User: Which surface of the target does this minibinder cover? The target is a glycosyltransferase 2-like domain-containing protein from a marine sediment metagenome.

Target sequence: MVYGILKLIDKSNKEIGKWDPGQIGYRELQKRNPIANPATMFRMDTVRQIGGYDEEIEHGEDYYLNLAISKRNPILYAPFIVAHYRHHSGMDSIGRDYTKWDKMIREKVLSL

Starting binder, 89 residues: MPSAAAVRAAEERERFAASLSPDDRELVEAFFELAMAMKNEPDFGGVSSAFDVPLTDEQRERLRRRLREEGQPPHIAYLNLLRAGEIDR

This is the structural model for those sequences.
């Protein structure tokens, strides 16, 4: 698996920031998921070796894959902008945290 | 469009890939090709994979096919579909 830096842009494609997780691994991923899914790529063989995704996970499927892969496989950090994220103000309105999903994901990966 | 900064960035990516094992280089080169293809998307000159960006069904299908055909695993393509569906609801 490989991941990189996400460019934050506005509606006019103007850069407003970056999301750069830096070099991280399984230890850091056990605490949180700083990896931006649009800025990732996986090998199918690796995904198959961990048994694919878990159908019980309704949110955070990307976190599950990142955490499960990193448990037994090195993950590669490419320190380059590889994807864009277009921000707009209407997207912070849900107010729900995925904390219960994150906890369930960590427990599932510990049992792998 | 080939600014001096853009040329230097391309050279840095090439040097990074060349420093890797053959298997890691193959993965990283495919990753950089995907990033460049997404940057050149006809609608924006880059790809919006941002959360909560409304897409037409045609734009969504086109993005989905490119992610799948350009080296995204089926599970990642499925996760992106699920996330987009959640946002559309």
């Amino acid at each position: 698996m490989v991941y990189g830096i996400l460019k934050l842009i506005d509606k006019s494609n103007k850069e407003i920031g970056k999301w750069d997780p830096g070099q991280i691994g399984y230890r850091e991923l056990q605490k949180r998921n700083p990896i931006a899914n649009p800025a990732t790529m996986f090998r199918m063989d690796t995904v198959r070796q961990i048994g694919g995704y878990d159908e019980e996970i309704e949110h955070g499927e990307d976190y599950y894959l990142n955490l499960a892969i990193s448990k037994r496989n090195p993950i590669l950090y490419a320190p380059f902008i590889v994807a864009h994220y277009r921000h707009h103000s209407g997207m912070d309105s849900i107010g729900r945290d995925y904390t219960k999903w994150d906890k369930m994901i960590r427990e599932k990966v510990l049992s792998l | 469009m080939p600014s001096a900064a853009a040329v230097r960035a391309a050279e840095e990516r090439e040097r990074f890939a060349a420093s890797l094992s053959p298997d890691d280089r193959e993965l990283v080169e495919a990753f950089f090709e995907l990033a460049m293809a997404m940057k050149n998307e006809p609608d924006f000159g880059g790809v919006s994979s941002a959360f909560d960006v409304p897409l037409t069904d045609e734009q969504r299908e086109r993005l989905r096919r490119r992610l799948r055909e350009e080296g995204q695993p089926p599970h990642i393509a499925y996760l992106n579909l699920l996330r987009a569906g959640e946002i559309d609801r």

Model: It covers a largely hydrophobic patch that includes target Val2, Met41 and the stretch from Leu76 to Val82, with Arg43 alongside. The binder's first two helices supply most of the contacts. All structures and outcomes here are computed predictions, plausible but unconfirmed by measurement.

User: The starting binder is our first template, the best design so far. What happens with leucine 27 to isoleucine, phenylalanine 44 to tyrosine and glutamate 86 to serine?

Model: Binder Leu27, in helix 2, rests against target Met1, Val2, Met41 and Arg43, while the other two are loop residues without lasting contacts. Predicted affinity falls, so the template stays. The binder shifts, and Ile27 trades target Met1 and Met41 for Leu76. Branching nearer the backbone may fit this spot less well.

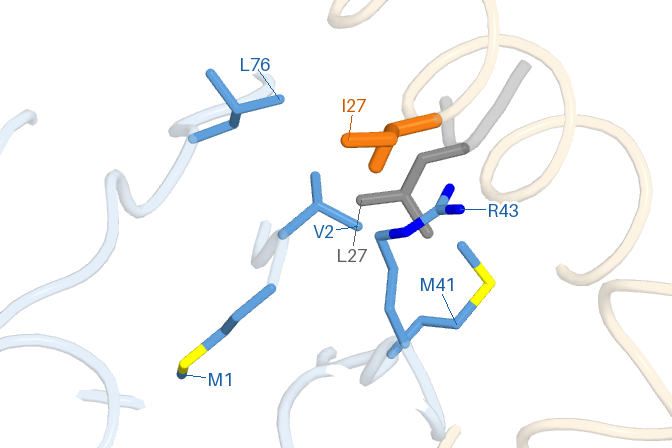
Leucine 27 (gray) to isoleucine (orange), with target Met1, Val2, Met41, Arg43 and Leu76 (blue). Each close-up shows one of several predicted models, with close polar atoms joined by dashes; the text counts only contacts that most of the models share.

User: What about phenylalanine 31 to glutamine with glycine 71 to methionine?

Model: Phe31, in helix 2, lies against target Val2, Tyr3, Ala39 through Met41 and Val82; loop residue Gly71 has no regular partner. The pair is predicted to be harmless but no better, and is not kept. In a shifted pose, Gln31 hydrogen-bonds to the target's Ala39 backbone, Met71 meets target Arg43, and its neighbors gain backbone hydrogen bonds. These gains may offset the missing ring.

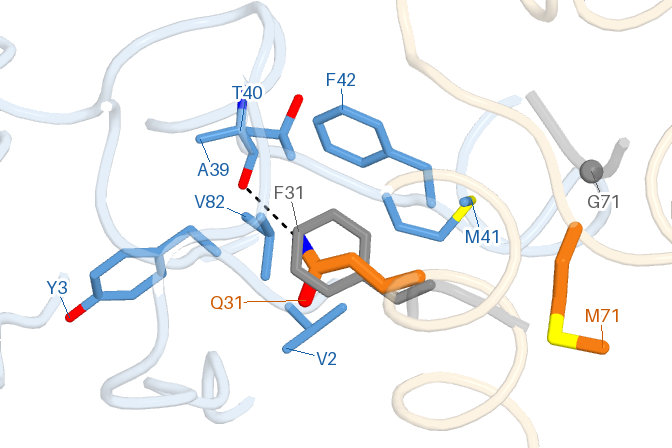
Phenylalanine 31 to glutamine and glycine 71 to methionine, with target Val2, Ala39, Met41 and Val82.

User: And glutamate 12 to aspartate, arginine 13 to tryptophan and proline 73 to aspartate?

Model: Glu12 and Arg13, in helix 1, touch target Phe80; Pro73, in strand 2, has no stable contact. This round is predicted to weaken binding greatly. No reliable bound arrangement emerges, so contacts cannot explain the loss.

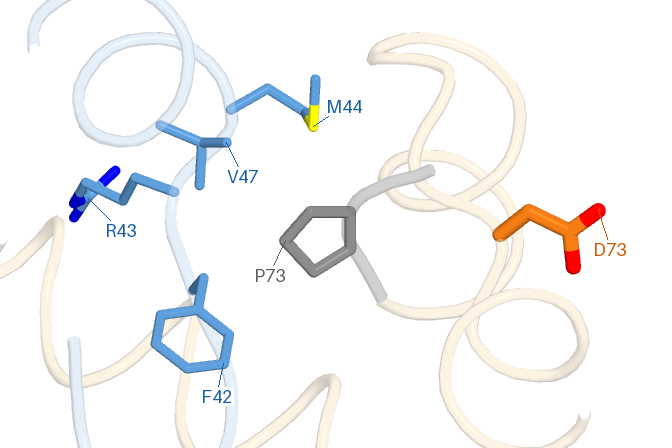
Proline 73 to aspartate, overlaid on the template's pose, with target Phe42, Arg43 and Met44.

User: How do phenylalanine 51 to leucine and aspartate 52 to tryptophan fare?

Model: Neither loop residue consistently reaches the target. Predicted affinity is essentially unchanged, and the template stands. Trp52 settles on target Met41 and Leu51 grazes Met44, so added contact need not bring a gain.

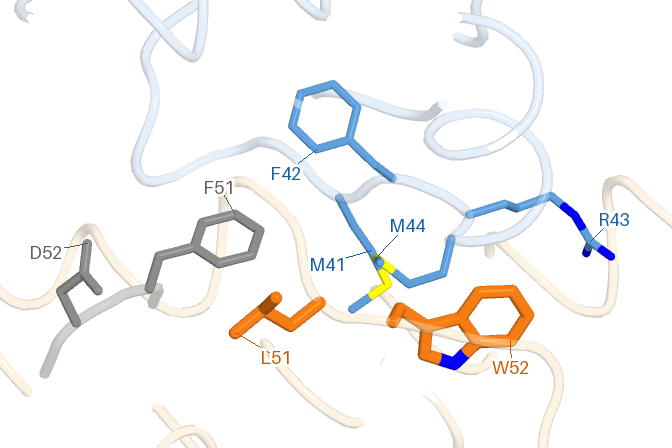
Aspartate 52 to tryptophan and phenylalanine 51 to leucine, with the old binder overlaid on the new pose by target Met41 through Met44.

User: What comes of alanine 35 to phenylalanine and proline 73 to tyrosine?

Model: Ala35, in helix 2, touches only target Val82, and Pro73 is unengaged. The pair is predicted to strengthen binding and enters the template. Phe35 spreads across target Ile81 through His84, while Tyr73 just brushes Tyr85, and hydrogen bonds appear elsewhere. The ring at 35 probably covers surface that alanine leaves open, though neither substitution is tested alone.

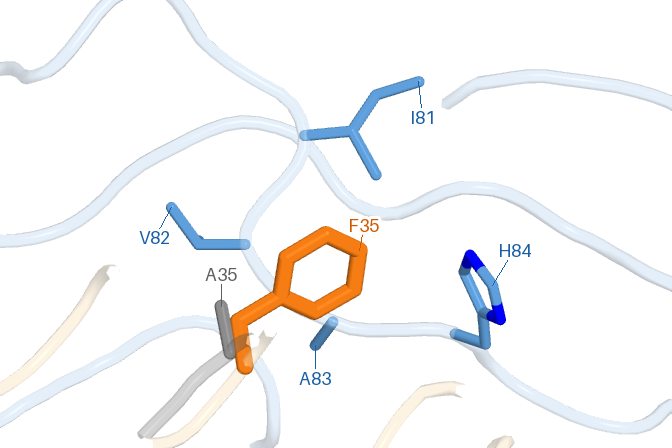
Alanine 35 to phenylalanine, with target Ile81 through His84.

User: How about phenylalanine 16 to isoleucine and valine 53 to isoleucine?

Model: Phe16, in helix 1, sits on target Ala78, Pro79 and Phe80, and loop residue Val53 touches target Met44. Predicted affinity falls sharply. The binder cannot be placed with confidence, perhaps because isoleucine lacks the flat face that suits proline and aromatic partners.

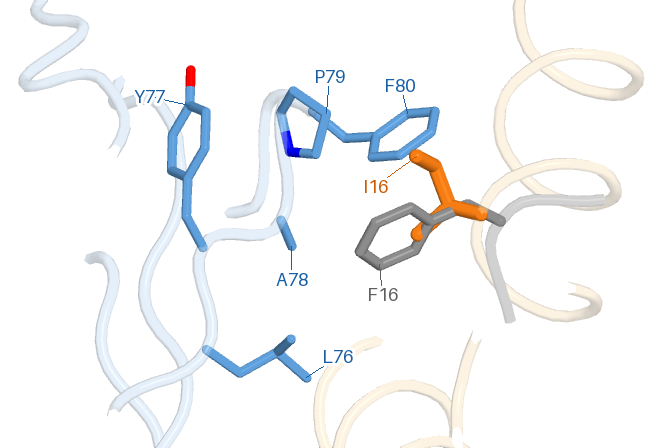
Phenylalanine 16 to isoleucine, overlaid on the template's pose, with target Leu76 through Phe80.

User: And phenylalanine 16 to threonine with lysine 39 to arginine?

Model: Phe16 has those same partners, and loop residue Lys39 skims target His84. The round is predicted to be very harmful, leaving no dependable pose. Small, polar threonine may cover the hydrophobic patch poorly.

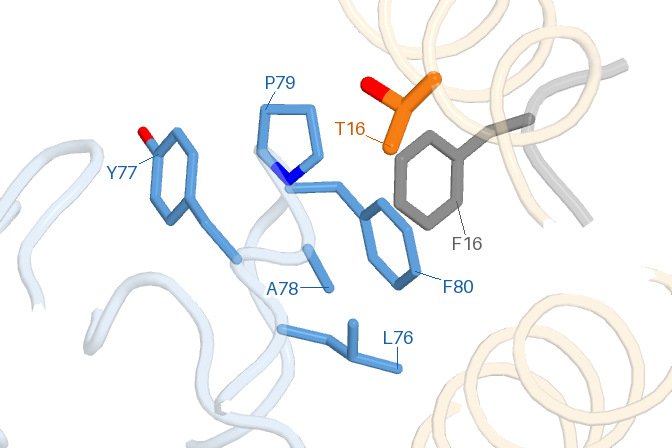
Phenylalanine 16 to threonine, with target Leu76 through Phe80.

User: What of arginine 13 to histidine, aspartate 24 to asparagine and leucine 79 to lysine?

Model: These sit in helices 1, 2 and 4, touching target Phe80, Leu76 and Tyr53 respectively. Together the substitutions are predicted to weaken binding. His13 and Asn24 keep their partners, while Lys79 exchanges target Tyr53 for a salt bridge with Glu61. That charge pair may not repay the lost hydrophobic packing.

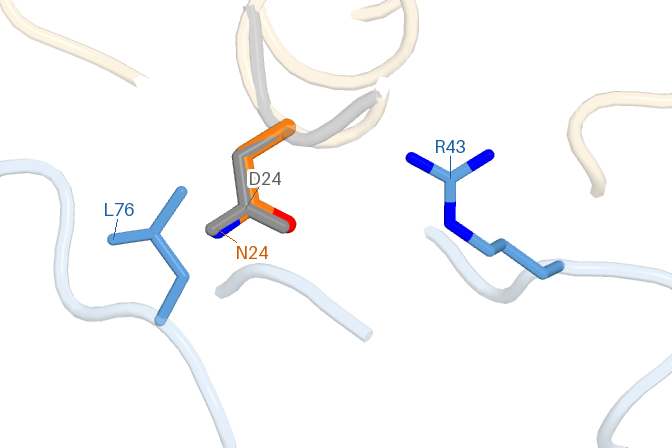
Aspartate 24 to asparagine, with target Arg43 and Leu76.

User: What happens with alanine 50 to glutamine, glutamine 72 to phenylalanine and leucine 82 to isoleucine?

Model: Loop residue Ala50 pairs its backbone with target Thr40 and Phe42 and touches Met41. Gln72, in strand 2, and Leu82, in helix 4, lack steady partners. Predicted affinity rises, and all three are carried forward. The pose rearranges: Gln50 moves to target Ile81, Val82 and His84, Phe72 covers target Met41 and Arg43, and Ile82 grazes target Tyr53. The benefit may lie in engaging both stretches of the target.

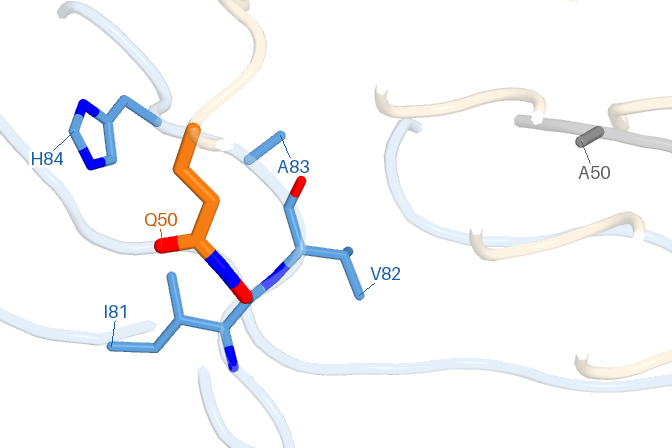
Alanine 50 to glutamine, with the old binder overlaid on the new pose by target Ile81 through His84.

User: On that template, what about phenylalanine 16 to histidine, leucine 27 to lysine and isoleucine 76 to valine?

Model: Phe16 covers target Ala78 through Phe80, Leu27 the patch around target Val2, and Ile76, in helix 4, target Asn37 and Pro38. Predicted affinity falls steeply, and the bound arrangement is uncertain. Polar groups at hydrophobic sites, including a positive charge near target Arg43, are a plausible cause.

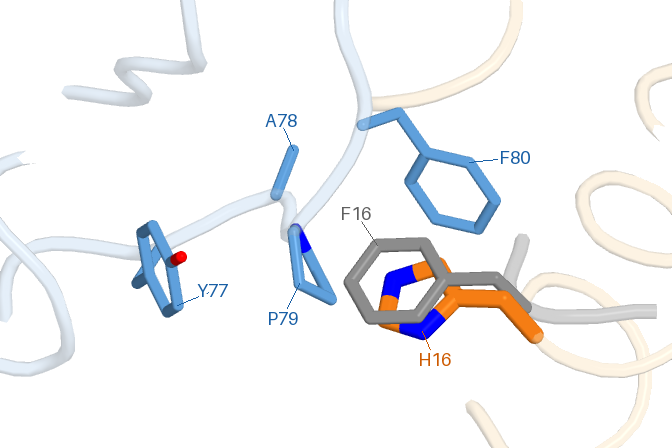
Phenylalanine 16 to histidine, overlaid on the template's pose, with target Tyr77 through Phe80.

User: And leucine 27 to isoleucine, leucine 34 to arginine and glycine 71 to aspartate?

Model: Both helix 2 leucines touch target Met41, and Gly71 pairs its backbone with target Met44. This combination is predicted to be harmful. The binder shifts, Ile27 again loses target Met1, and Asp71 disengages. Arg34 hydrogen-bonds to the target backbone at Pro38 and Thr40, apparently too little compensation.

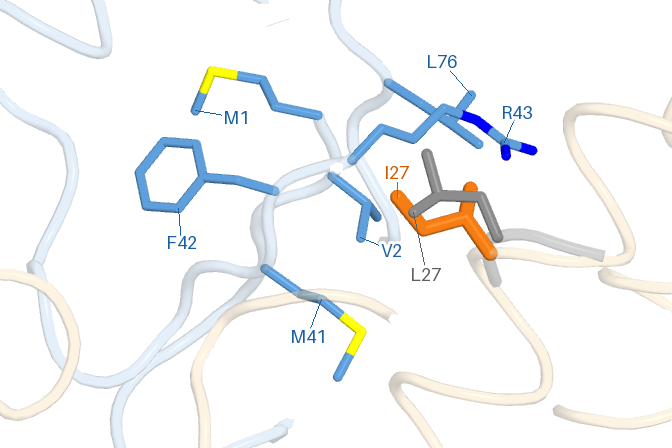
Leucine 27 to isoleucine, with target Met1, Val2, Met41 and Arg43.

User: How do aspartate 24 to phenylalanine, phenylalanine 31 to isoleucine and phenylalanine 44 to isoleucine fare?

Model: Asp24 touches target Leu76, and Phe44 has no regular partner. Phe31 now spans target Val2 through Gly4, Ala39 through Met41, Ala78 and Val82. The round is predicted to weaken binding severely, with no trustworthy pose. Isoleucine may be too short to span that site.

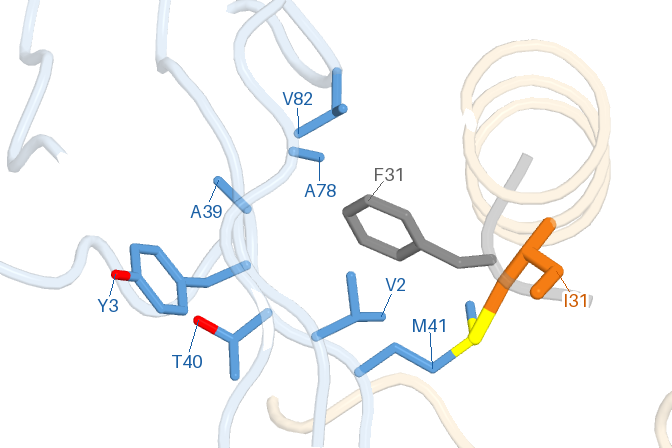
Phenylalanine 31 to isoleucine, with target Val2, Tyr3, Met41, Ala78 and Val82.

User: What about phenylalanine 16 to tyrosine and glutamine 50 to methionine?

Model: Phe16 rests on target Ala78 through Phe80; Gln50 hydrogen-bonds to the target's Ile81 backbone and touches Val82 and His84. Predicted affinity falls. Tyr16 retains the ring's contacts and adds a hydrogen bond to the target's Tyr77 backbone, but Met50 comes away. That makes position 50 the likelier cause.

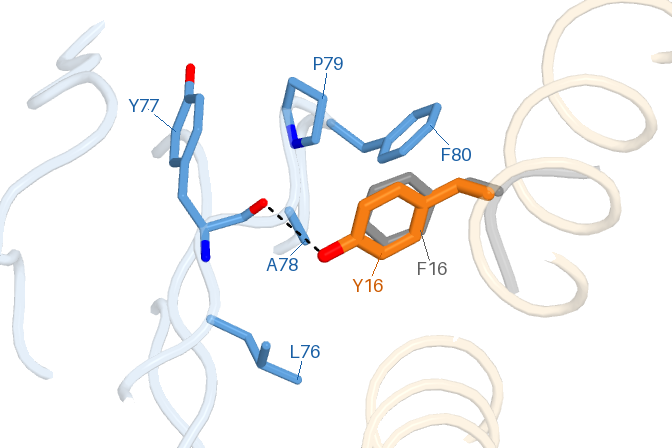
Phenylalanine 16 to tyrosine, with target Leu76 through Phe80.

User: And phenylalanine 31 to valine with phenylalanine 35 to methionine?

Model: Phe31 fills its broad site around target Val2 and Met41, while Phe35 covers target Pro38, Ala39, Val82 and Ala83. The pair is predicted to be highly harmful. In a shifted pose, Val31 keeps only target Met41 and Val82, Met35 keeps only Val82, and binder Gln50 loses its packing. The smaller side chains probably leave this surface underfilled.

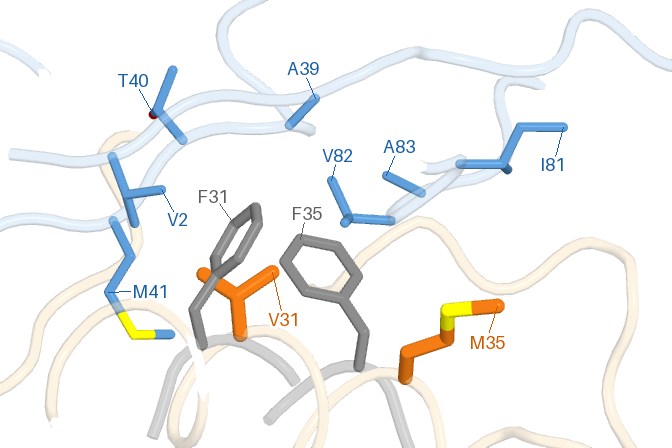
Phenylalanine 31 to valine and phenylalanine 35 to methionine, with target Val2, Ala39, Met41 and Val82.

User: What comes of arginine 13 to tyrosine, valine 47 to proline and phenylalanine 72 to glutamine?

Model: Arg13 touches target Phe80, binder Val47 in strand 1 meets target Pro38 and Tyr85, and Phe72 covers target Met41 and Arg43. Predicted affinity falls a long way, and no convincing complex emerges. Proline, which lacks a backbone NH, may disrupt the strand, and losing the ring at 72 could add to the cost.

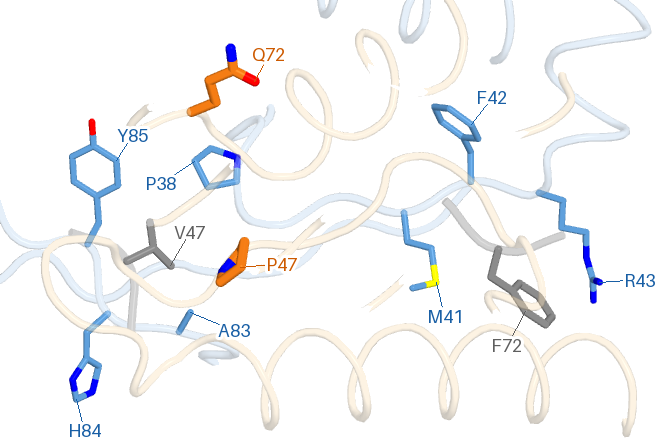
Valine 47 to proline and phenylalanine 72 to glutamine, overlaid on the template's pose, with target Pro38, Met41, Arg43 and Tyr85.

User: How about glutamate 26 to tryptophan and aspartate 88 to glutamine?

Model: Glu26, in helix 2, forms a salt bridge with target Arg43; loop residue Asp88 is unengaged. These substitutions are predicted to weaken binding markedly. Trp26 finds no lasting partner, Gln88 only brushes target Met44, and binder Gln50 loses some packing. The broken salt bridge is a likely contributor.

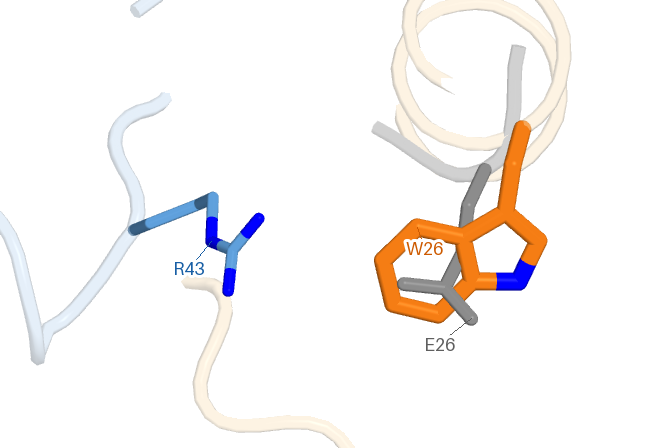
Glutamate 26 to tryptophan, with target Arg43.

User: What of leucine 34 to phenylalanine, tyrosine 73 to threonine and isoleucine 82 to arginine?

Model: Leu34 touches target Met41, and Ile82 skims target Tyr53. Tyr73 now lies on target Phe42 and Met44, pairing backbones with Phe42. The round is predicted to be harmful. Phe34 keeps its partner and Arg82 gains a salt bridge with target Glu55. Thr73 holds the backbone bond but stops packing against Phe42, which may outweigh that gain.

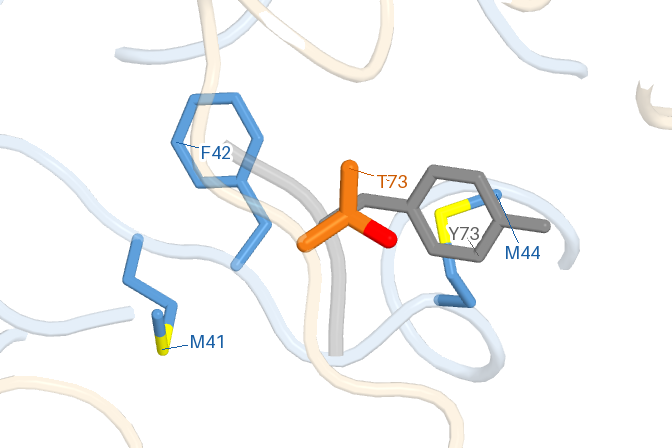
Tyrosine 73 to threonine, with target Met41, Phe42 and Met44.

User: And arginine 64 to isoleucine, tyrosine 73 to phenylalanine and tyrosine 78 to phenylalanine?

Model: Arg64, in helix 3, has no steady partner, and Tyr73 lies on target Phe42 and Met44. Tyr78, in helix 4, nestles among target Phe42, Met44, Val47, Tyr53 and Leu65, hydrogen-bonding to the Tyr53 backbone. Predicted affinity falls. Phe73 preserves its contacts, but Phe78 loses both the bond and the packing with Tyr53, suggesting that the hydroxyl at 78 matters.

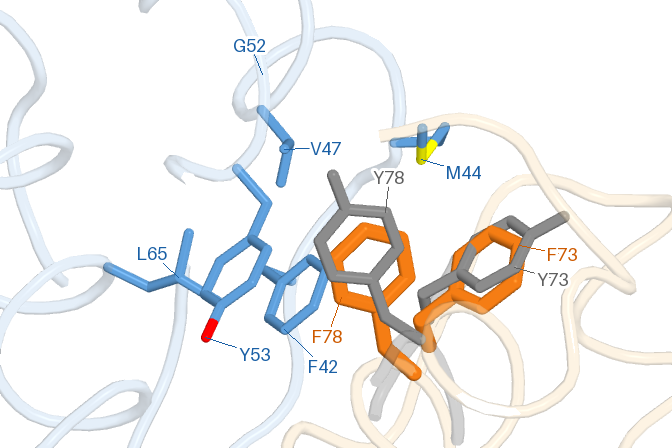
Tyrosines 78 and 73 to phenylalanine, with target Phe42, Met44, Val47, Tyr53 and Leu65.

User: What happens with proline 74 to glycine and histidine 75 to glutamine?

Model: Pro74, in strand 2, lightly touches target Thr40 and Met41. His75, in helix 4, hydrogen-bonds to target Asn37 and contacts Phe42, Asp62 and Leu65. The pair is predicted to be helpful and joins the template. Gly74 remains a light contact, while Gln75 gives up the Asn37 hydrogen bond, forms one with target Asn66 and pairs backbones with target Thr40. Glycine's flexibility may let its neighbor settle there.

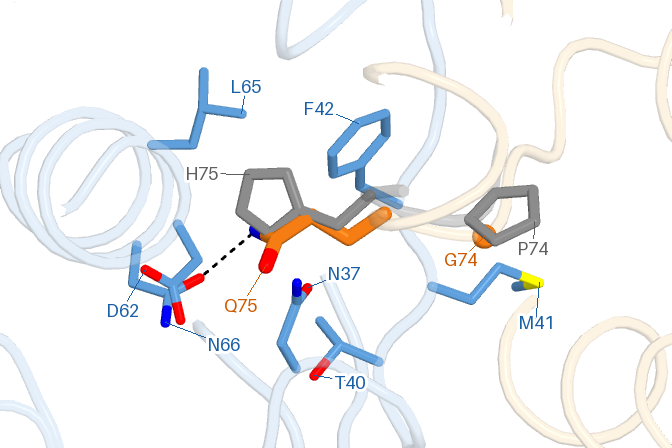
Histidine 75 to glutamine and proline 74 to glycine, with target Asn37, Thr40, Phe42, Asp62 and Asn66.

User: Which design is best overall, and what does this target want?

Model: The latest template is best, with predicted binding far stronger than at the start. It carries Phe35, Gln50, Phe72, Tyr73, Gly74, Gln75 and Ile82.

Final binder: MPSAAAVRAAEERERFAASLSPDDRELVEAFFELFMAMKNEPDFGGVSSQFDVPLTDEQRERLRRRLREEGFYGQIAYLNLIRAGEIDR

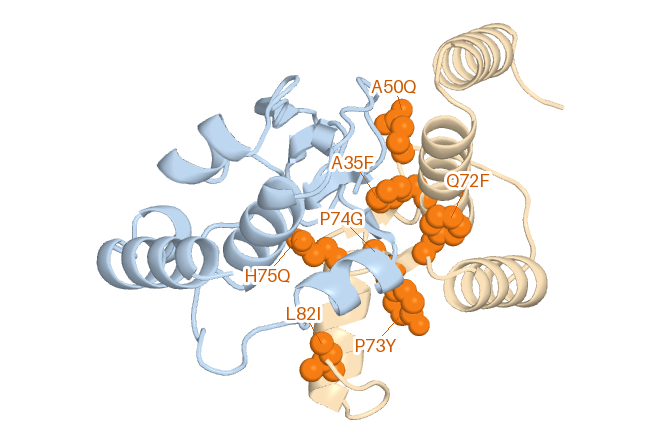
The final complex, with the target pale blue, the binder pale orange and side chains that differ from the start as orange spheres.

Because the substitutions come in groups, preferences at single positions are inferences. The predictions favor broad hydrophobic coverage: an aromatic ring at binder position 16 over target Ala78 through Phe80, leucine at 27, and phenylalanines at 31 and 35 around target Val82. Glutamine at 31 appears tolerated in one shifted pose. Along target Met41 through Met44, they favor Phe72, Tyr73 and backbone pairing.

Around that core, they favor well-placed polar groups on the binder: Glu26 opposite target Arg43, Gln50 beside target His84, Gln75 reaching target Asn66 with Gly74 next to it, and the Tyr78 hydroxyl at the target's Tyr53 backbone. They disfavor beta-branched side chains at 16, 27 and 31, histidine at 16, proline at 47, and charges in place of the leucines at 27, 34 and 79.